# Nanobody variants against the phosphocarrier protein HPr

The target was the phosphocarrier protein HPr from Bacillota.

Target sequence: MVEKNVTIKNETGLHARPAASLVQFVKKFDESIEIILDNKVADAKSIFNVMSLGISKGTEVTLRVDGENEEKTLEEVFNFIENLAD

Starting nanobody, numbered sequentially along the chain: EVQLVESGGGLVQPGGSLRLSCAASGFTFSDYDLSWVRQAPGKGLEWIGRIDTRGSAYYNPSLQSLVTISRDNSKNTLYLQMNSLRAEDTATYYCAREDVEEEYFEIYWGQGTTVTVSS

Structure prediction before any mutation:
């Protein structure tokens, strides 16, 4: 299990369109992928769960990955989040 | 047409157990992840968990000790087992199928089944 903090930089945050892009991207990985804000944990493979966090621009979240290729998957998802567009 | 129909709700005493069912039709059930979501009166929607095509379930950590999600692909049915129910578990329970594309998503919902936990 590996974790890394990431700041959401796109203007609209993890709502509707950016959230759908992230969820579709992470579904290709076999690992467990979670987004953590404070004490709330969302399964990154559920669009409903991700949007329920209410994440806006400037929010720092913890990205947590657990599985066989967790370190590579963490790097790929981290970079995807850092380059999210509206 | 995609259809999801929940059943099994009703009145149950605190500490009781209940199993909800979601009958699916209009799609190849075994090809899709499925989810349970609930809405307490006057509250927003709360994600309970999902079960993938391999039968592995993933839960909202706050509910993990109270619920078990399972599926029977031969019956096109999703299940939610709830134990040690509390008054705060009073809600309408929905099963859902989430379709996510690159730039949009769609969620297919059932009509819901109502669980009332009351003395």
């Amino acid at each position: 299990m590996v974790e890394k903090n990431v700041t959401i930089k796109n203007e609209t945050g993890l709502h509707a369109r950016p959230a759908a892009s992230l969820v579709q991207f992470v579904k290709k990985f076999d690992e467990s992928i979670e987004i953590i804000l404070d004490n709330k944990v969302a399964d990154a493979k559920s669009i409903f769960n991700v949007m329920s966090l209410g994440i806006s621009k400037g929010t720092e979240v913890t990205l947590r990955v657990d599985g066989e290729n967790e370190e590579k998957t963490l790097e790929e998802v981290f970079n995807f989040i850092e380059n999210l567009a509206d | 047409e995609v259809q999801l129909v929940e059943s099994g709700g009703g009145l149950v005493q605190p500490g009781g157990s209940l199993r909800l069912s979601c009958a699916a039709s209009g799609f190849t059930f075994s090809d899709y992840d499925l989810s349970w979501v609930r809405q307490a009166p006057g509250k927003g929607l709360e994600w309970i968990g999902r079960i993938d095509t391999r039968g592995s379930a993933y839960y909202n950590p706050s509910l993990q000790s109270l619920v078990t999600i399972s599926r029977d692909n031969s019956k096109n049915t999703l299940y939610l087992q709830m134990n040690s129910l509390r008054a705060e578990d009073t809600a309408t329970y929905y099963c859902a199928r989430e379709d996510v594309e690159e730039e949009y998503f769609e969620i297919y919902w059932g009509q819901g089944t109502t669980v009332t936990v009351s003395s």

All structures and effects on binding were computed, not measured.

## 1. Positions 101 and 102

The first variant combined E to Y at position 101 with E to N at position 102, in the binder's CDR3. E101 had grazed target A20, S21 and Q24, while the E102 backbone hydrogen-bonded to target S21. Computed binding was essentially unchanged, so the starting design remained the baseline. Y101 only brushed target Q24, N102 made a backbone hydrogen bond to Q24, and binder F105 lost contact with target A16. Neither glutamate appeared essential.

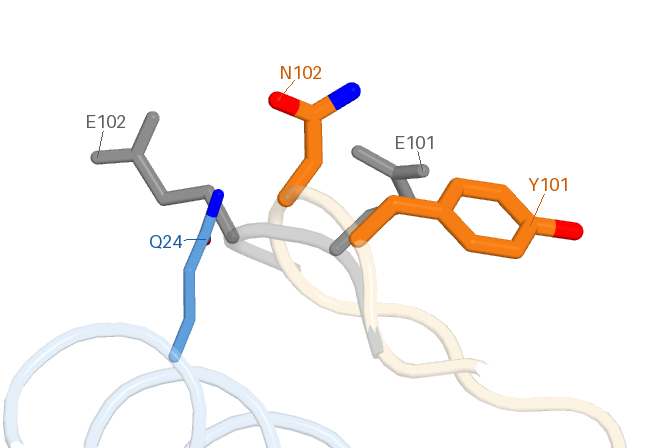
E to Y at position 101 and E to N at position 102 near target Q24, with old side chains gray, new ones orange and target residues blue. In every panel, a dashed line is a polar contact in that particular model; the description keeps to bonds found in a majority of the models.

## 2. Position 102

E to Y at position 102 replaced the residue whose backbone bonded to target S21. The variant ranked lower and was dropped. It had no reliable pose, so contacts could not explain why tyrosine fared poorly in this sequence.

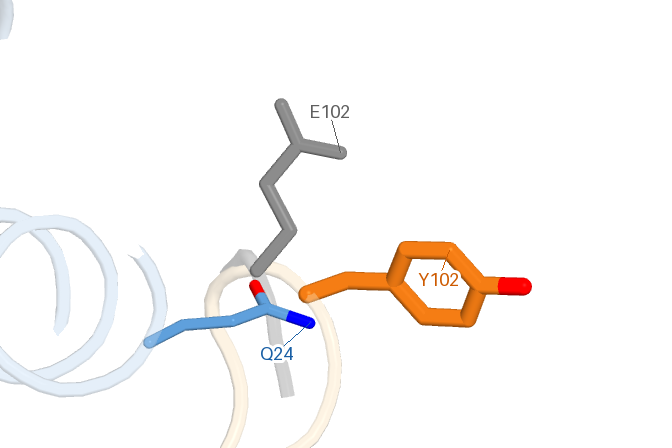
E to Y at position 102, with target Q24.

## 3. Position 56

In CDR2, S to R at position 56 replaced a serine with no persistent target contact. Predicted affinity held level, and the baseline stood. R56 reached target D30 only marginally, apparently too little for the opposite charges to help.

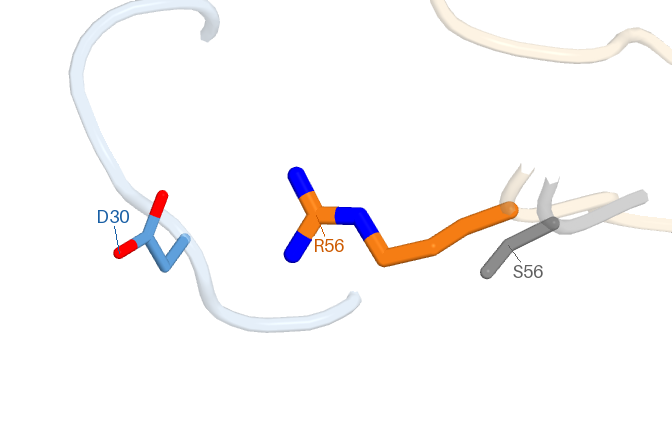
S to R at position 56, with target D30.

## 4. Position 54

R to E at position 54 reversed the charge of a CDR2 residue in light contact with target D30. The substitution was predicted to weaken binding and was not kept. The binder's placement became uncertain, possibly because the new carboxylate repelled D30.

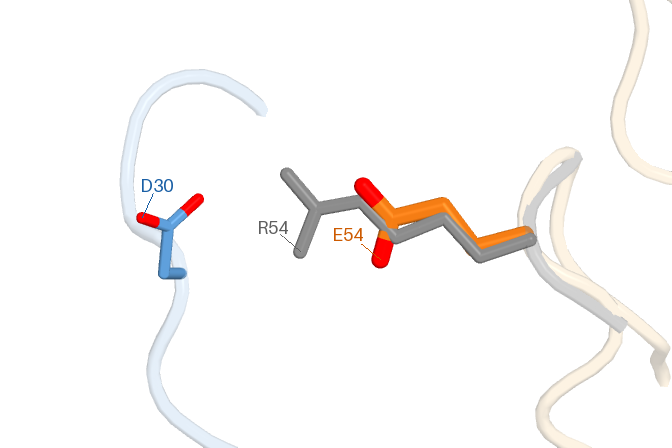
R to E at position 54, overlaid on the baseline pose near target D30.

## 5. Position 105

F to L at position 105 exchanged a CDR3 ring that rested on target A16, I47 and M51. Computed binding went down, and F105 stayed. No dependable pose emerged. Leucine is hydrophobic too, but probably covered this nonpolar patch less fully.

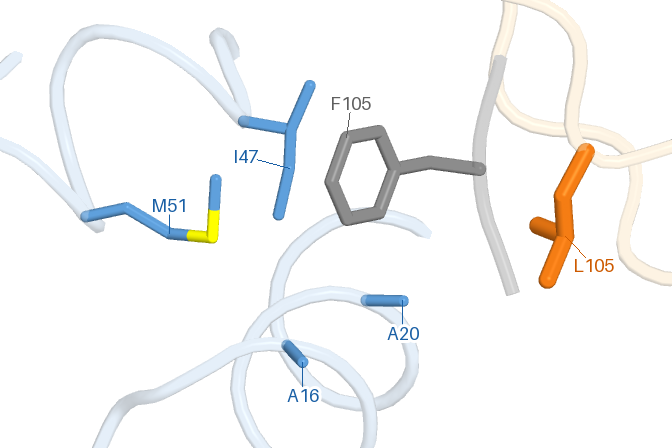
F to L at position 105, overlaid on the baseline pose with target A16, A20, I47 and M51.

## 6. Position 100

V to D at position 100 altered a CDR3 side chain nestled among target A20, V23, Q24 and I47. Predicted affinity fell sharply, so valine was retained. The variant could not be placed with confidence. Burying a carboxylate among mostly nonpolar groups likely cost hydration and offered little in return.

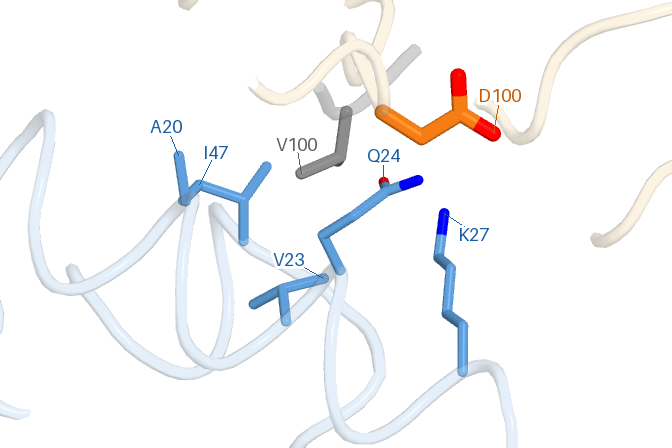
V to D at position 100, with target A20, V23, Q24, K27 and I47.

## 7. Positions 102 and 103

This variant paired E to G at position 102 with E to Y at position 103. The E102 backbone had bonded to target S21, and E103 had formed a salt bridge with target R17. It ranked alongside the baseline and was not adopted. G102 made a backbone hydrogen bond to target Q24, while Y103 lay against target R17 and S21. The ring's packing may have offset the lost salt bridge, though neither substitution was isolated.

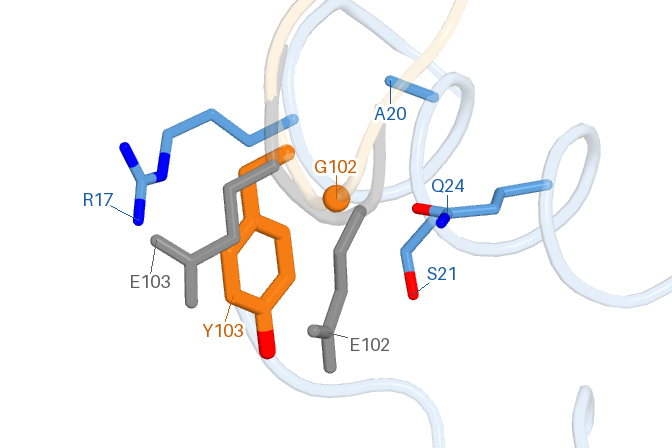
E to G at position 102 and E to Y at position 103, with target R17, A20, S21 and Q24.

## 8. Position 105

F to V at position 105 put a small branched side chain where the ring had met target A16, I47 and M51. The modelled interaction got much weaker, and the baseline was kept. There was no trustworthy pose, but valine's larger penalty compared with leucine suggested that reach and surface area mattered here.

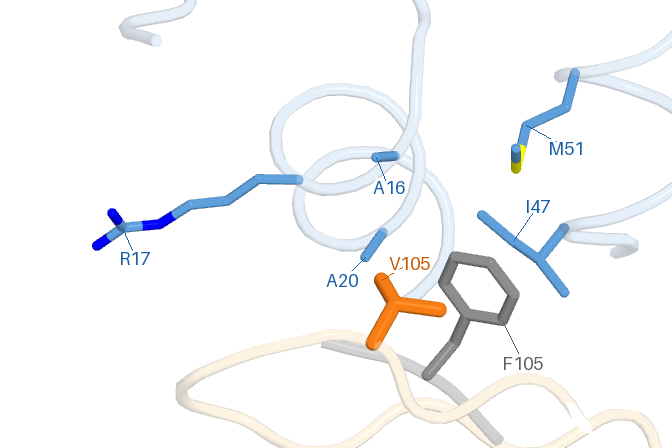
F to V at position 105, with target A16, R17, A20, I47 and M51.

## 9. Position 104

Y to L at position 104 changed a CDR3 residue that only skimmed target A20. Computed binding hardly moved, and tyrosine stayed. L104 skimmed the same residue, although binder E102 lost a backbone hydrogen bond to target S21. This ring seemed peripheral to the interface.

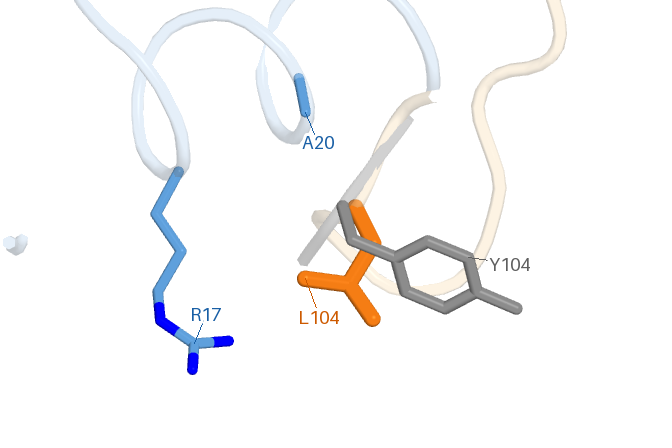
Y to L at position 104, with target R17 and A20.

## 10. Positions 98 and 101

E to N at position 98 came with E to T at position 101. In CDR3, E98 had packed against target S46 and I47, hydrogen-bonding to S46 and the I47 backbone, whereas E101 grazed target A20, S21 and Q24. The variant ranked far lower and was discarded. Its pose was unresolved. The shorter, neutral asparagine may have failed to keep those hydrogen bonds, but this pair alone could not assign the cause.

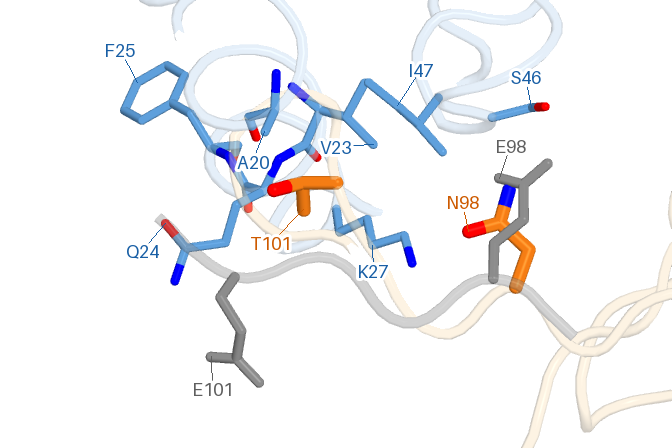
E to N at position 98 and E to T at position 101, overlaid on the baseline pose with target residues including A20, Q24, S46 and I47.

## 11. Positions 58 and 101

Y to H at position 58, in CDR2, was combined with E to T at position 101. Y58 had lightly touched target D43, as E101 had target A20, S21 and Q24. Predicted affinity rose, and both substitutions entered the baseline. The new residues kept the same faint contacts, and binder E102 lost a backbone hydrogen bond to target S21, so the contacts did not explain the gain. With T101 acceptable here, N98 became the likelier culprit in variant 10.

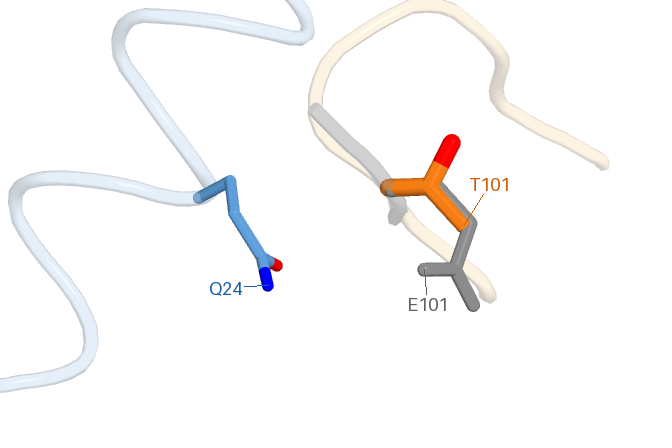
E to T at position 101, with target Q24.

## 12. Position 102

E to Y at position 102 was tried on the new baseline, where E102 only brushed target R17, A20, S21 and Q24. The substitution was predicted to strengthen binding and was carried forward. Y102 packed against target S21, Q24 and F25, plausibly supplying a broad surface along that helix. The same substitution had ranked lower in variant 2, so its value depended on H58, the neighbouring T101, or both.

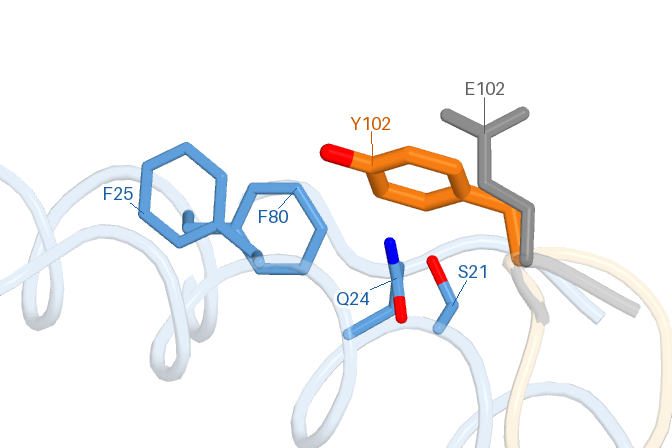
E to Y at position 102, with target S21, Q24, F25 and F80.

## 13. Position 102

Y to L at position 102 replaced the ring lying on target S21, Q24 and F25. Computed binding went down steeply, and Y102 was retained. Leucine still met S21 and Q24 and made a backbone hydrogen bond to S21, but no longer packed against F25. Losing that aromatic contact was a likely cause.

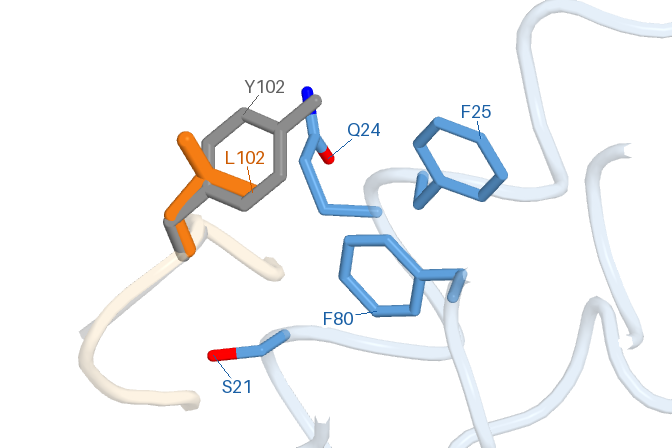
Y to L at position 102, with target S21, Q24, F25 and F80.

## 14. Position 100

V to N at position 100 introduced an amide where valine had contacted target A20, V23, Q24 and I47. This variant ranked far lower and was set aside. Like the aspartate variant, it lacked a reliable pose, suggesting that the site disfavored polar groups even without a charge.

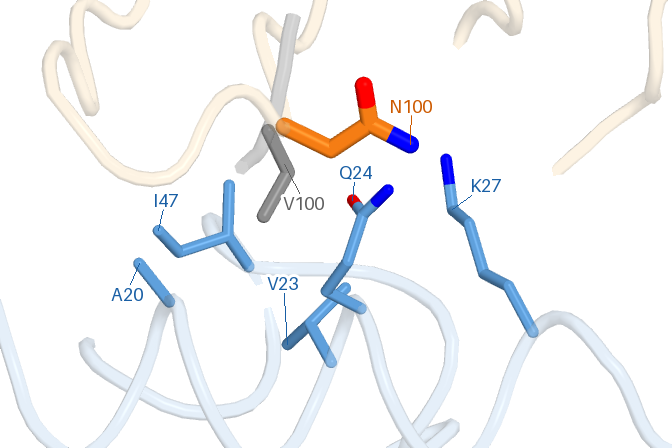
V to N at position 100, with target A20, V23, Q24, K27 and I47.

## 15. Position 56

S to R at position 56 was repeated on the current baseline, where serine still had no stable target contact. The modelled interaction got stronger, and R56 joined the baseline. It now formed a salt bridge with target D30, which it had only grazed in variant 3. The intervening substitutions may have seated the binder so that the charges could pair.

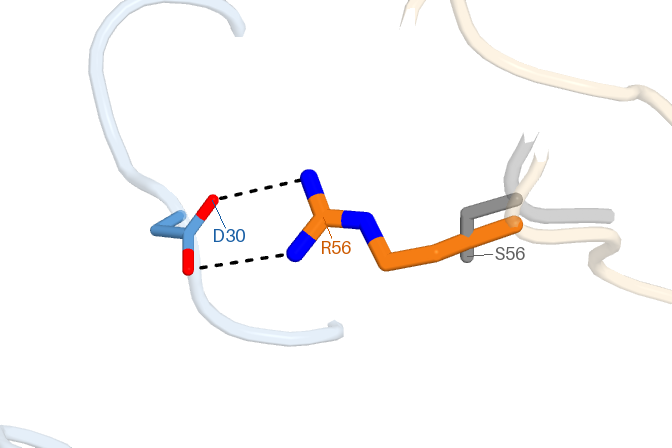
S to R at position 56, with target D30.

## 16. Position 98

E to M at position 98 replaced a glutamate that now hydrogen-bonded to target S46 and the backbones of I47 and F48. Predicted affinity fell a long way, so E98 stayed. No convincing pose was found. Methionine has similar reach, but presumably could not replace the carboxylate as an acceptor for hydroxyl and backbone NH groups.

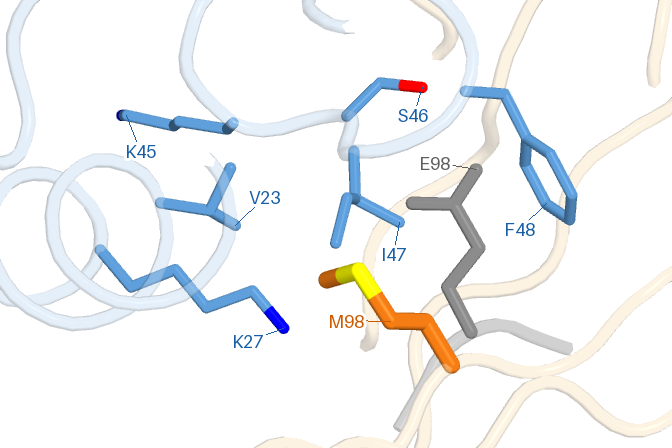
E to M at position 98, with target residues including K45, S46, I47 and F48.

## 17. Position 105

F to Y at position 105 added a hydroxyl to the ring contacting target A16, A20, I47 and M51. The variant ranked about level, leaving the baseline unchanged. Y105 kept all but the A16 contact, suggesting that either six-membered ring could cover the patch.

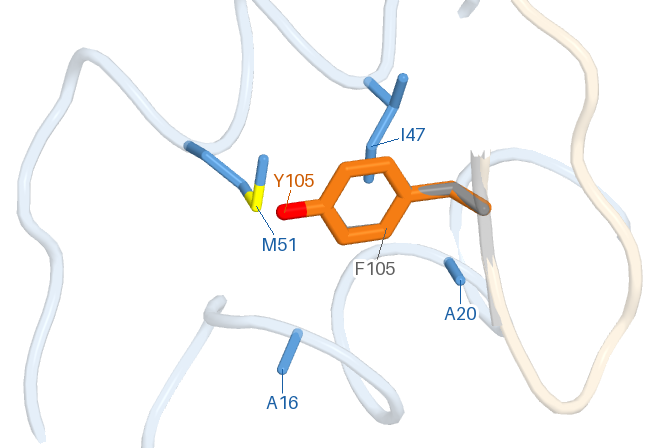
F to Y at position 105, with target A16, A20, I47 and M51.

## 18. Positions 102 and 105

Y to F at position 102 accompanied F to H at position 105. Y102 had rested on target S21, Q24 and F25, and F105 on target A16, A20, I47 and M51. The pair was predicted to weaken binding greatly and was dropped. F102 kept its partners, but H105 met only I47 and M51, and binder E98 lost its hydrogen bond to the target F48 backbone. The smaller, more polar histidine was a plausible cause, although the missing hydroxyl at position 102 could also have mattered.

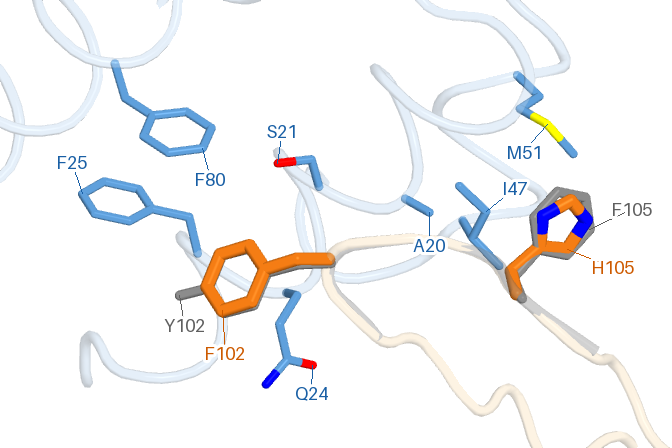
Y to F at position 102 and F to H at position 105, with target residues including S21, Q24, F25, I47 and M51.

## 19. Position 98

E to R at position 98 reversed the charge of the residue bonded to target S46 and the I47 and F48 backbones. Computed binding went far down, and glutamate was kept. The pose was uncertain. Arginine, a bulky hydrogen-bond donor, probably mismatched a site that presented donors of its own.

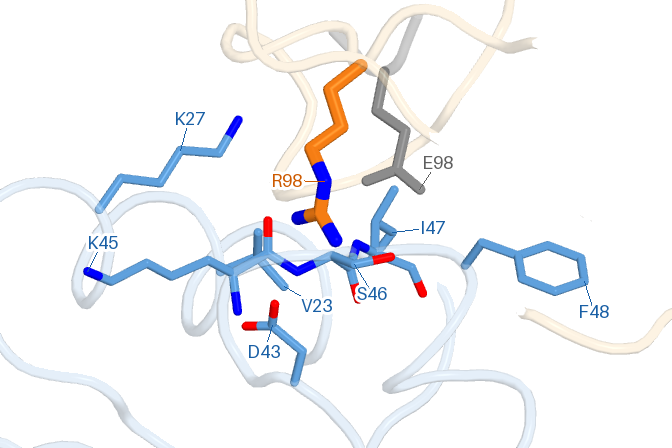
E to R at position 98, overlaid on the baseline pose with target residues including K27, K45, S46, I47 and F48.

## The resulting design and the target's preferences

Variant 15 was the best design and ranked far higher than the start. It carried S to R at position 56, Y to H at position 58, E to T at position 101 and E to Y at position 102.

Final sequence: EVQLVESGGGLVQPGGSLRLSCAASGFTFSDYDLSWVRQAPGKGLEWIGRIDTRGRAHYNPSLQSLVTISRDNSKNTLYLQMNSLRAEDTATYYCAREDVTYEYFEIYWGQGTTVTVSS

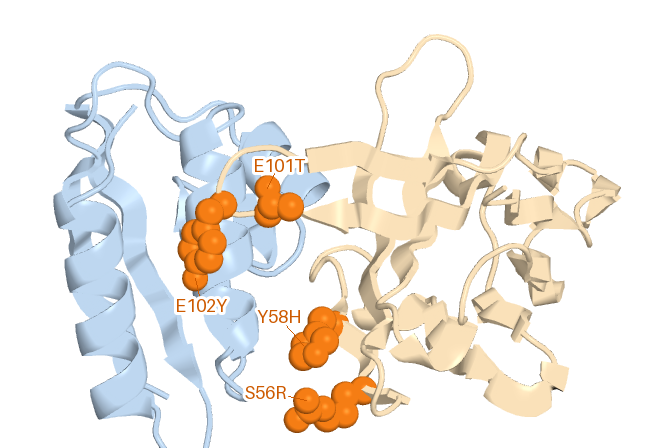
The final complex, with the target pale blue, the binder pale orange and side chains that differ from the start as orange spheres.

The predictions favored a CDR3 with glutamate at position 98 to accept hydrogen bonds from target S46, I47 and F48, and a compact nonpolar valine at 100. They preferred phenylalanine or tyrosine at 105, over target I47 and M51. With binder H58 and T101 present, they also favored tyrosine at 102 against target F25, and then arginine at 56.

Salt bridges joined binder R54 and R56 to target D30, binder R50 to target D43, and binder E103 to target R17, though the last appeared replaceable. Binder V37, L45, W47, I107 and W109 surrounded target F48 with hydrophobic surface, but were never varied.

The predictions argued against asparagine, methionine or arginine at binder position 98, polar residues at 100, leucine in place of Y102, smaller side chains at 105 and a negative charge at 54.